Side-chain substitutions in a minibinder against a fungal glutathione transferase

The starting design is a 90-residue minibinder with three helices and a C-terminal loop, set against a glutathione transferase from Dikarya. All structures and binding effects described here are predicted by computation, and none is measured.

Target sequence: MSHGKQFTIYMHYMAPNSWKVIFALNILGLTYEPSFLAFDDVKNPEHVRLNPNGRVPTLIDHKNGDFVVWESDAILLYLIDTYDPGHRLSVVDPKEKANLNQWLMFQASGQGPYFGQSTWFSHFHPEKLPSAIVRYQVEARRILGVLESVLSKQDYLVGGKLTVADIAFVPWNNIIRRVIGDEFDFQKEFPSTFAWHVKVADVDGVKKGLEERLKLIAEEEKKVQA

Starting binder sequence: MSERQKERKALKKLFKKMIKAFMKQNPDYKDVGEKFLERLDSEDSDDDDDFNPDDATEDFYLFQLMQDFLFFILKRRNKKNPNFDFDALF

Predicted structure:
Amino acid sequence: MSHGKQFTIYMHYMAPNSWKVIFALNILGLTYEPSFLAFDDVKNPEHVRLNPNGRVPTLIDHKNGDFVVWESDAILLYLIDTYDPGHRLSVVDPKEKANLNQWLMFQASGQGPYFGQSTWFSHFHPEKLPSAIVRYQVEARRILGVLESVLSKQDYLVGGKLTVADIAFVPWNNIIRRVIGDEFDFQKEFPSTFAWHVKVADVDGVKKGLEERLKLIAEEEKKVQA
Amino acid sequence: MSERQKERKALKKLFKKMIKAFMKQNPDYKDVGEKFLERLDSEDSDDDDDFNPDDATEDFYLFQLMQDFLFFILKRRNKKNPNFDFDALF
Repeated sequence: MSHGKQFTIYMHYMAPNSWKVIFALNILGLTYEPSFLAFDDVKNPEHVRLNPNGRVPTLIDHKNGDFVVWESDAILLYLIDTYDPGHRLSVVDPKEKANLNQWLMFQASGQGPYFGQSTWFSHFHPEKLPSAIVRYQVEARRILGVLESVLSKQDYLVGGKLTVADIAFVPWNNIIRRVIGDEFDFQKEFPSTFAWHVKVADVDGVKKGLEERLKLIAEEEKKVQA
Repeated sequence: MSERQKERKALKKLFKKMIKAFMKQNPDYKDVGEKFLERLDSEDSDDDDDFNPDDATEDFYLFQLMQDFLFFILKRRNKKNPNFDFDALF
């Protein structure tokens, strides 16, 4: 890619995992060019040659020999290991690094997949399956409960400061009403987690990304409806 | 008005335009669009009951409303497009 930016990121406006990477790039002051894939294009041969899993995000690092990495939390780990010498989004202590990885694995294996399945069965599955919906909504609440038990005692997940562990949860927590349902009151049921979520979402690089997402969706909706 | 409040107002205006454009293209969903417009104006109201949020909390609820509308649109597209691949995005 000869767009002059350090990174290319294959992404979609609606894909929560894509936005974690944008937040990290913004906070680290790293330049990127988004390559927006329509959902019909995510599994086309051009993208699948880069990412055999056929999902977004996929990152290319043009400053590091066009190195390709996929899995949103693996991308976050790559960015902090390679481009975060000041530890703006990472930690130094080996025990804190282990806990950072612990939280990223919890996000990647728990929050993302279970929030995703809840969203699928509640909104997109052609058959209404109440027992599946309840199962995934119960697990979604349990995941928030794990966060709440920790965040009621500390301001951030690791190291007493903002890290990639905190920002990884933001895009999925932003759609929580779609995950658990219209009657869910995030602030009332999980007050410490809610306070942490709105604080992290308000960090300049994160807030910038969230606002950019809304503007891009509005622009794309104008084109589709034209 | 603070700079943050100006940005929030601008985002609301953009979102209103998006809802109105959707209603124009989709007359069968005009009532649904009107409900989202009413909710958007209600989020802007000073007559909230006991709620008194800071700016970050206000932004969360604005984003939540916009997510509700976007999911409604995405649901409709899923019904019309046999190639819709939820897992590729989520």

The binder's third helix runs from a hydrophobic patch around target Phe194, past target Arg177 and Arg178, to target Phe124. Its first helix lies along the target's C-terminal helix, while its loop reaches target Phe39 and Trp120. Each variant is made from, and compared with, the best design so far, called the parent.

1. Substituting arginine 4 to glutamate and arginine 39 to tryptophan is predicted to weaken binding greatly. In the first helix, Arg4 forms a salt bridge with target Asp202, whereas Arg39, in the second, sits near the like charge of target Arg177. Neither replacement holds a steady contact, and binder Glu7 loses its bridge to target Lys207. The lost charge pairs may outweigh any relief from repulsion.

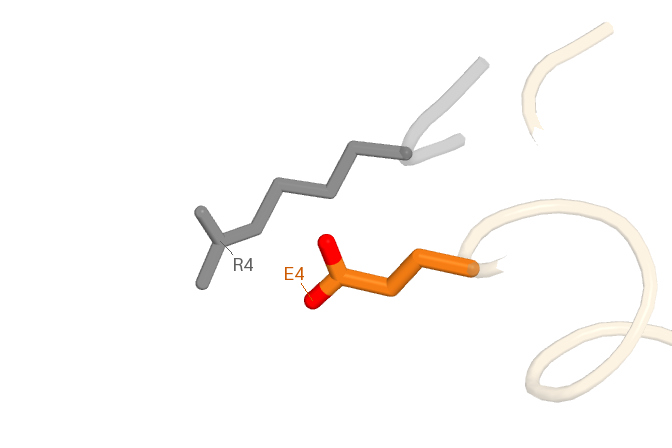
Arginine 4 to glutamate, with the old binder laid onto the new pose, the old side chain gray and the new orange; target residues, blue in close-ups, are too distant to appear. Throughout, dashed lines are the polar contacts of just the one model drawn; a bond that most other predictions lack is treated as absent in the text.

2. With alanine 56 to arginine, asparagine 78 to lysine and aspartate 87 to tryptophan, computed binding goes down. Arg56 gains a salt bridge to target Asp202 but approaches the positive target Lys207. Lys78 trades a hydrogen bond to the target Phe124 backbone for contact with target Trp120, and Trp87 meets target Gln117. Binder Tyr61 loses target Gln187 and Phe194, which may offset these gains.

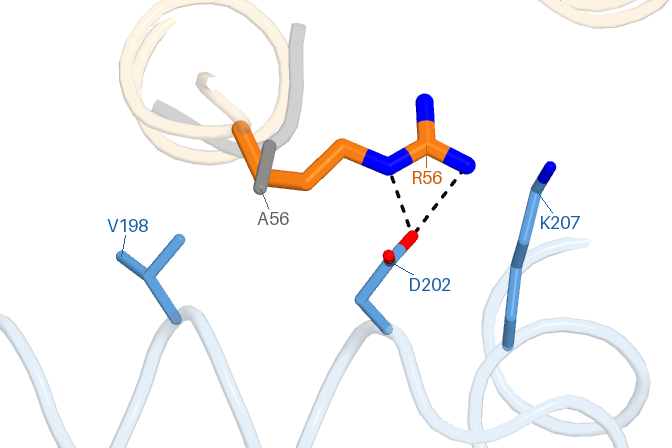
Alanine 56 to arginine, with target Val198, Asp202 and Lys207.

3. Changing alanine 21 to serine, leucine 74 to tyrosine and lysine 75 to tyrosine leaves predicted binding about the same. Ser21 hydrogen-bonds to target Gln225, Tyr74 exchanges target Phe124 for His12 and Met14, and Tyr75 rests on target His123 and Phe124 as the lysine does. Both third-helix positions seem to accommodate a ring without net benefit, and the parent stays.

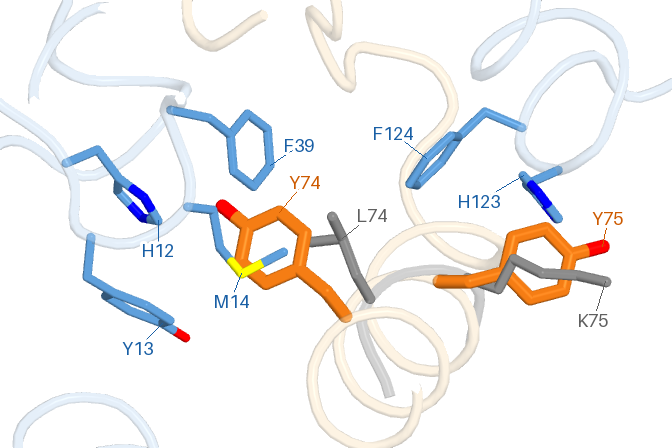
Leucine 74 and lysine 75 to tyrosine, with target His12, Met14, His123 and Phe124.

4. The combination of methionine 18 to arginine, alanine 56 to tyrosine and leucine 89 to threonine is expected to reduce affinity sharply. Arg18 gives up target Ile217 while hydrogen-bonding to the nearby backbone, Tyr56 bonds to target Asp202, and Thr89 keeps target His12 and Phe39 and adds Ala15. The contacts do not readily explain so large a fall, though burying polar groups in place of nonpolar ones may be costly.

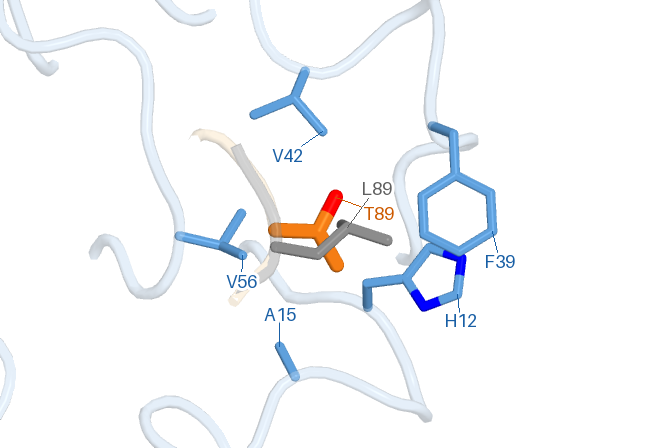
Leucine 89 to threonine, with target His12, Ala15 and Phe39.

5. For aspartate 68 to proline, phenylalanine 71 to valine and leucine 74 to asparagine, computed binding goes down steeply. The variant cannot be placed reliably on the target. In the parent, Asp68 pairs with target Arg177 and Arg178, Phe71 nestles among target Thr119, Phe124, Ile175 and Arg178, and Leu74 touches target Phe124. Proline may disrupt the helix, while the other substitutions remove hydrophobic surface.

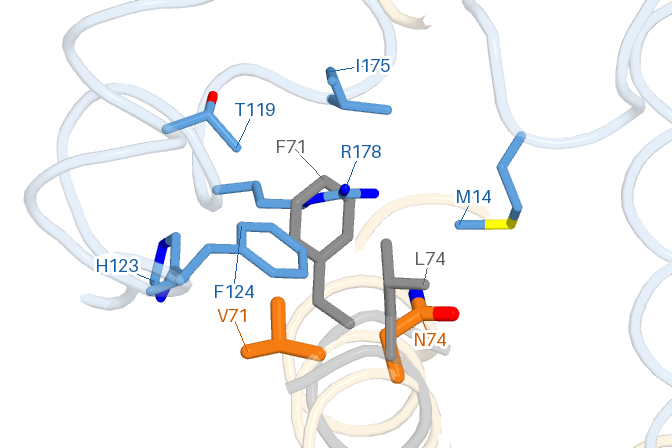
Phenylalanine 71 to valine and leucine 74 to asparagine, with target Thr119, Phe124, Ile175 and Arg178.

6. Substituting phenylalanine 84 to leucine and phenylalanine 86 to valine has little effect on expected affinity. Leu84 keeps target Phe39 but releases Phe124, and Val86 retains target Phe124 while losing Gly116, Thr119 and Trp120. Binder Phe90 picks up target Gly116 and Asn17, so the loop may compensate by rearranging. Neither substitution is carried forward.

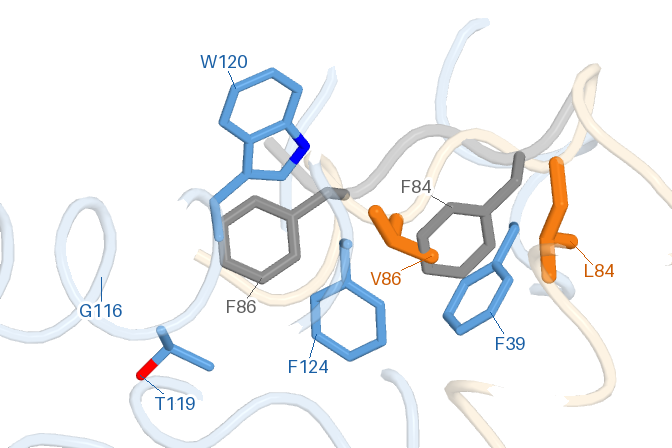
Phenylalanine 86 to valine and phenylalanine 84 to leucine, with target Phe39, Trp120 and Phe124.

7. Together, aspartate 59 to lysine and phenylalanine 84 to tyrosine are predicted to weaken binding greatly. Asp59 lies near target Asp202, so reversing its charge looks attractive, yet Lys59 forms no salt bridge and only grazes target Lys207. Tyr84 holds target Phe39 but not Phe124. Binder Met66 also loses target Leu214, and binder Phe86 loses target Trp120, although no single change clearly accounts for the result.

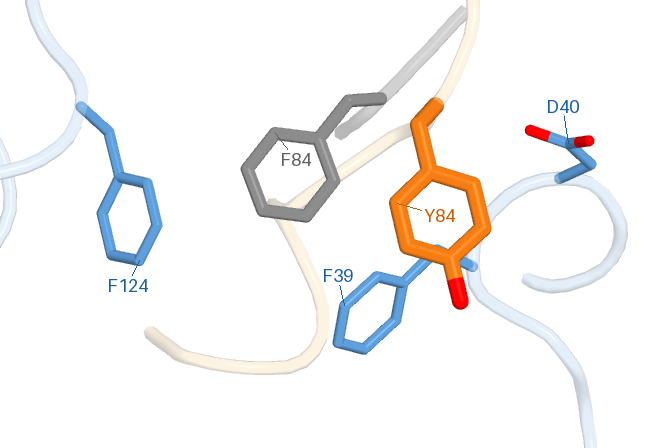
Phenylalanine 84 to tyrosine, with target Phe39, Asp40 and Phe124.

8. With glutamine 64 to lysine and alanine 88 to threonine, computed binding goes down sharply. No dependable model of the complex emerges. In the parent, Gln64 lies against target Arg177, where a lysine would plausibly be repelled. Ala88 touches target Val42, and the branched threonine could crowd that contact.

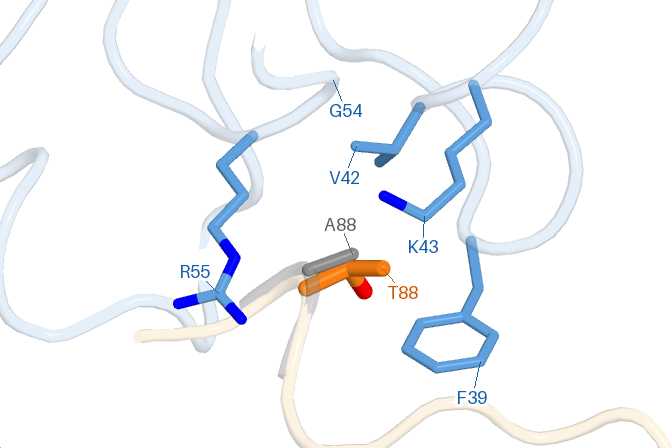
Alanine 88 to threonine, with target Phe39, Val42 and Lys43.

9. Changing phenylalanine 63 to tyrosine and glutamine 67 to asparagine is expected to enhance affinity. Tyr63 preserves the ring's contact with target Leu210 and Leu214. The shorter Asn67 keeps target Ile175 and Arg213 and adds a hydrogen bond to the backbone of target Asn174. Binder Phe15 and Phe60 gain target Ile217 and Ile176, respectively, suggesting that the pair seats the helices more snugly. This variant becomes the parent.

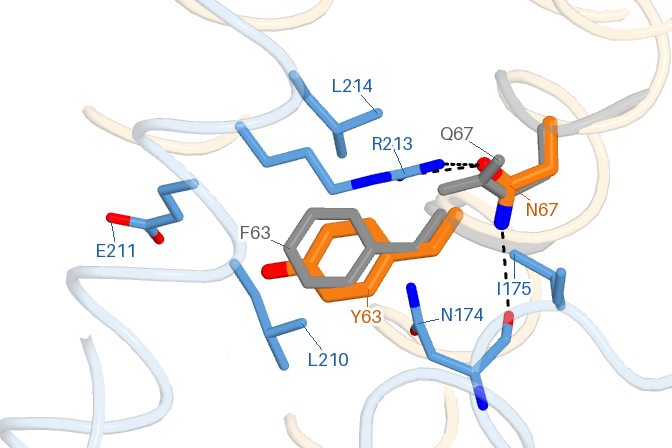
Glutamine 67 to asparagine and phenylalanine 63 to tyrosine, with target Asn174, Ile175, Leu210, Arg213 and Leu214.

10. Substituting phenylalanine 15 to leucine and aspartate 68 to phenylalanine is predicted to weaken binding. Phe15 covers target Leu214, Ile217 and Ala218, a surface that the smaller leucine scarcely reaches. Phe68 leans on target Arg178 and removes a like-charge approach to target Asp182, but forfeits the salt bridges to target Arg177 and Arg178. Lost packing and lost charge pairing could both contribute.

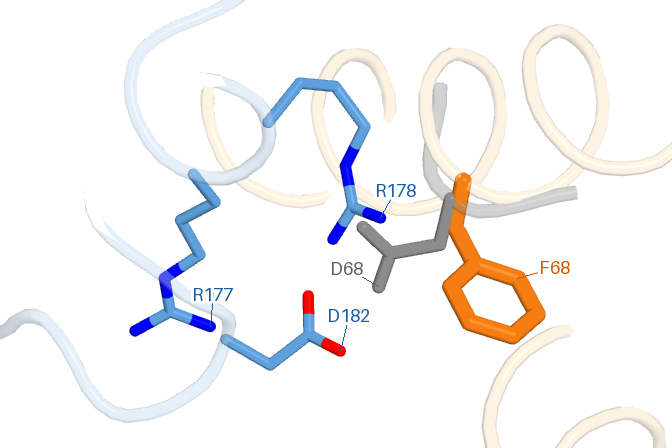
Aspartate 68 to phenylalanine, with target Arg177, Arg178 and Asp182.

11. For threonine 57 to valine, aspartate 68 to phenylalanine and phenylalanine 86 to valine, computed binding goes down by a wide margin. Val57 maintains contact with target Phe194. Phe68 rests on target Arg178 and Asp182 without the former salt bridges, and Val86 keeps only target Trp120. Since Val86 is tolerated in variant 6, the missing bridges are a likelier cause, perhaps compounded by the smaller loop contact.

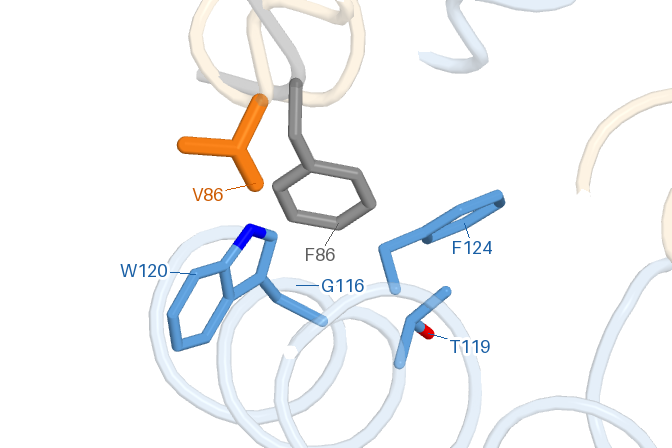
Phenylalanine 86 to valine, with target Gly116, Thr119, Trp120 and Phe124.

12. Combining aspartate 68 to phenylalanine, lysine 75 to alanine and phenylalanine 84 to leucine is expected to reduce affinity. Position 75 shifts from target His123 to Phe124, and Leu84 again keeps only target Phe39. Both positions have accepted changes before, so suspicion falls on Phe68, which removes the bridges to the target arginines with no new acid to replace them.

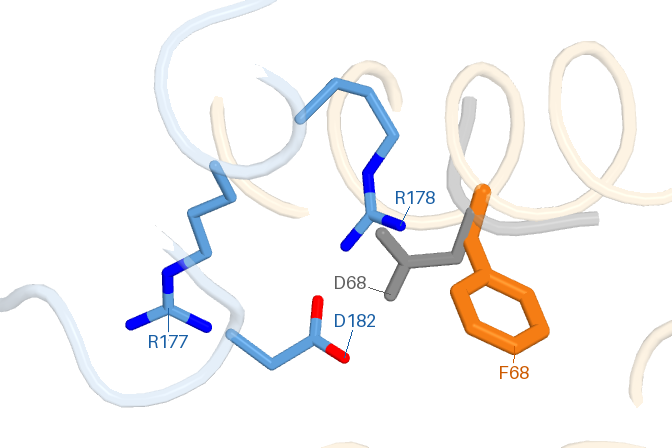
Aspartate 68 to phenylalanine, shown beside target Arg177, Arg178 and Asp182.

13. With phenylalanine 60 to asparagine and aspartate 68 to phenylalanine, computed binding goes down steeply. Phe60 fills a pocket lined by target Ile176, Phe186, Phe194, His197 and Val198, where the small, polar Asn60 finds no lasting contact. Phe68 only brushes target Arg178, and the binder shifts on the target, consistent with the loss of a hydrophobic anchor.

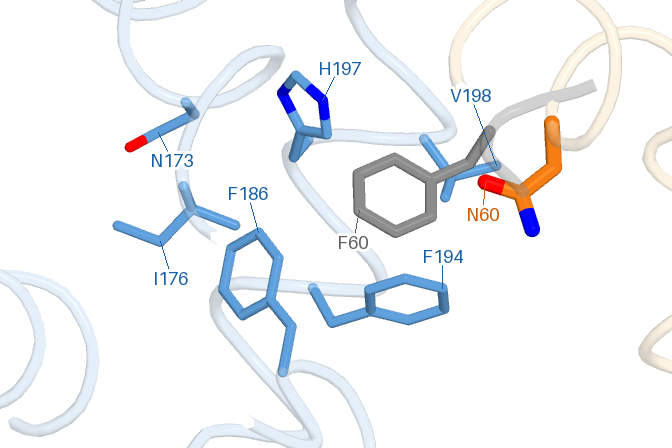
Phenylalanine 60 to asparagine, with target Ile176, Phe186, Phe194, His197 and Val198.

14. Changing leucine 74 to lysine and leucine 89 to valine leaves computed binding essentially level. Lys74 retains target Met14, presumably through its aliphatic stem, but loses target Phe39 and Phe124. Val89 keeps target His12 and Phe39 and adds Ala15, so a smaller nonpolar side chain appears adequate there. The parent is unchanged.

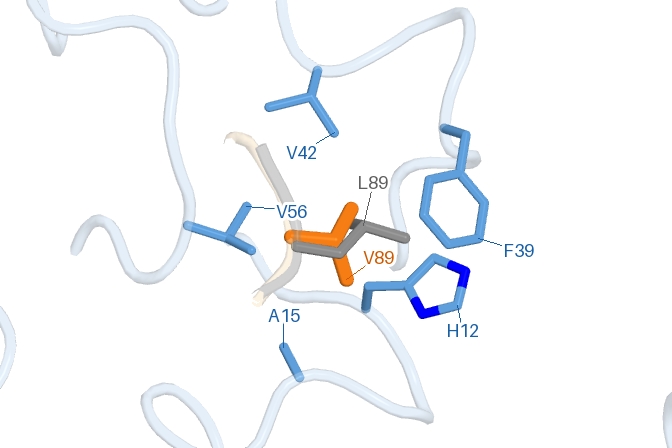
Leucine 89 to valine, with target His12, Ala15 and Phe39.

15. Together, glutamine 64 to glutamate, aspartate 68 to phenylalanine and asparagine 78 to lysine are predicted to strengthen binding. Glu64 forms a salt bridge with target Arg177, replacing one that position 68 gives up, while Phe68 hardly reaches target Arg178. Lys78 adds target Trp120 and, unlike in variant 2, preserves the hydrogen bond to the target Phe124 backbone. Relocating the acid may explain why Phe68 is now tolerated, although no substitution is tested alone. All three pass into the new parent.

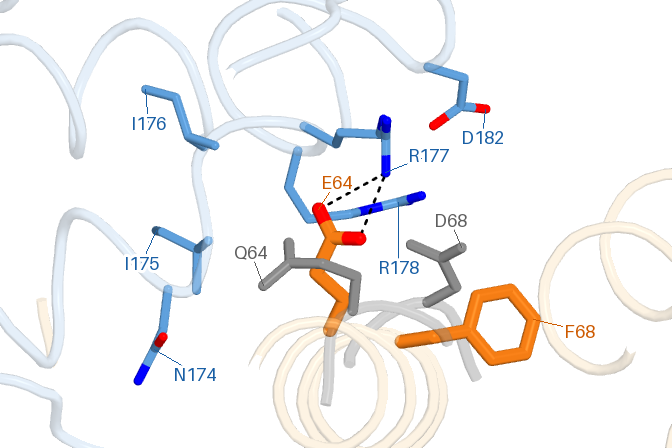
Glutamine 64 to glutamate and aspartate 68 to phenylalanine, with target Asn174, Arg177, Arg178 and Asp182.

16. Substituting phenylalanine 15 to asparagine and phenylalanine 60 to tyrosine is expected to reduce affinity greatly. Asn15 largely withdraws from target Leu214 and Ala218, and binder Arg8 loses its salt bridge to target Glu211. Tyr60 contacts the same pocket residues as the phenylalanine. A loosened first helix, a hydroxyl buried in nonpolar surroundings, or both could be responsible.

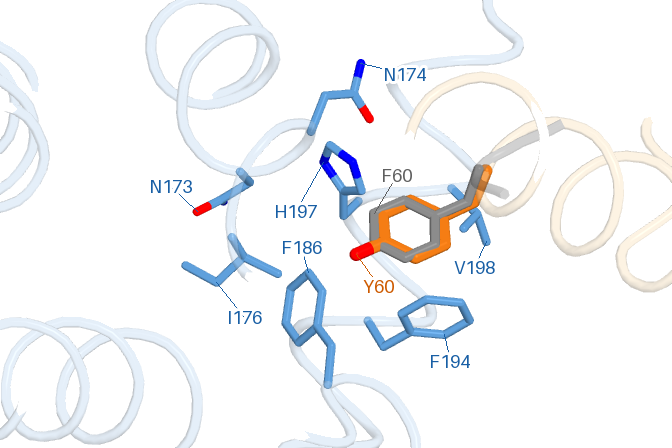
Phenylalanine 60 to tyrosine, with target Phe186, Phe194, His197 and Val198.

17. With isoleucine 73 to lysine and phenylalanine 90 to tryptophan, computed binding goes down. Ile73 touches target Met14, Glu220 and Glu221, whereas Lys73 keeps only the methionine and pairs with neither acid. Trp90 retains target Trp172 and exchanges target Pro16 for Gly116 and Asn17. Binder Phe69 and Arg76 both lose target Glu221, suggesting a poorer fit along this part of the third helix. The parent is retained.

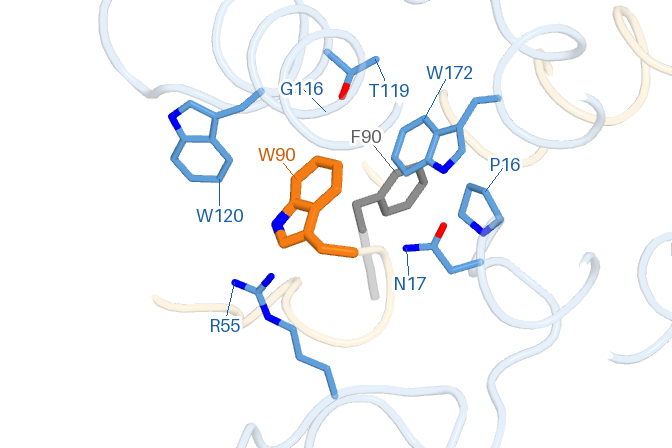
Phenylalanine 90 to tryptophan, with target Pro16, Asn17, Gly116 and Trp172.

The best design overall is variant 15, which carries Tyr63 and Asn67 from variant 9 together with Glu64, Phe68 and Lys78. Its interface is modelled with confidence, and it is predicted to bind far more strongly than the starting design.

Final binder sequence: MSERQKERKALKKLFKKMIKAFMKQNPDYKDVGEKFLERLDSEDSDDDDDFNPDDATEDFYLYELMNFFLFFILKRRKKKNPNFDFDALF

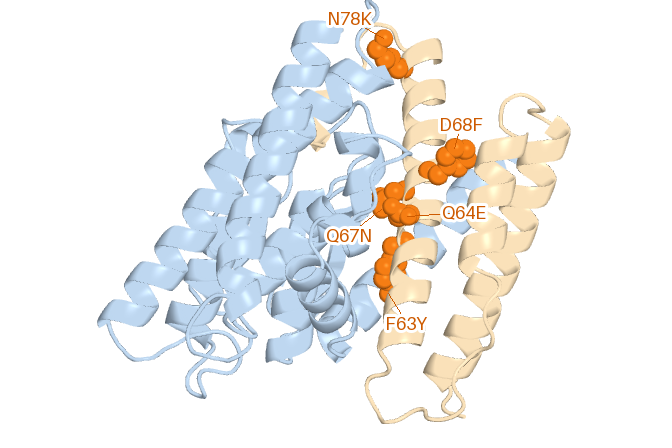
The final complex, with the target pale blue, the binder pale orange and side chains that differ from the start as orange spheres.

Against this target, the predictions favor a hydrophobic helical face supported by well-placed polar groups. Binder Phe60 occupies the pocket around target Phe186 and Phe194, binder Phe15 and Tyr63 cover target Leu214, and binder Phe71 lies between target Phe124 and Ile175. They also favor an acid facing target Arg177, supplied by binder position 64 in the best design, along with a short amide at 67 near target Ile175. Lysine at 78 appears suitable when it keeps its hydrogen bond to the target backbone. Binder positions 74, 75, 84, 86 and 89 accept some substitutions without predicted gain.

The predictions disfavor variants that shrink the rings at binder positions 15, 60 or 71, add polarity at 60, place lysine at 59, 64 or 73, reverse the charge at 4, or put proline in the third helix. Removing binder Asp68 without supplying another acid nearby is consistently unfavorable. Because every variant combines substitutions, these preferences remain inferences about individual positions.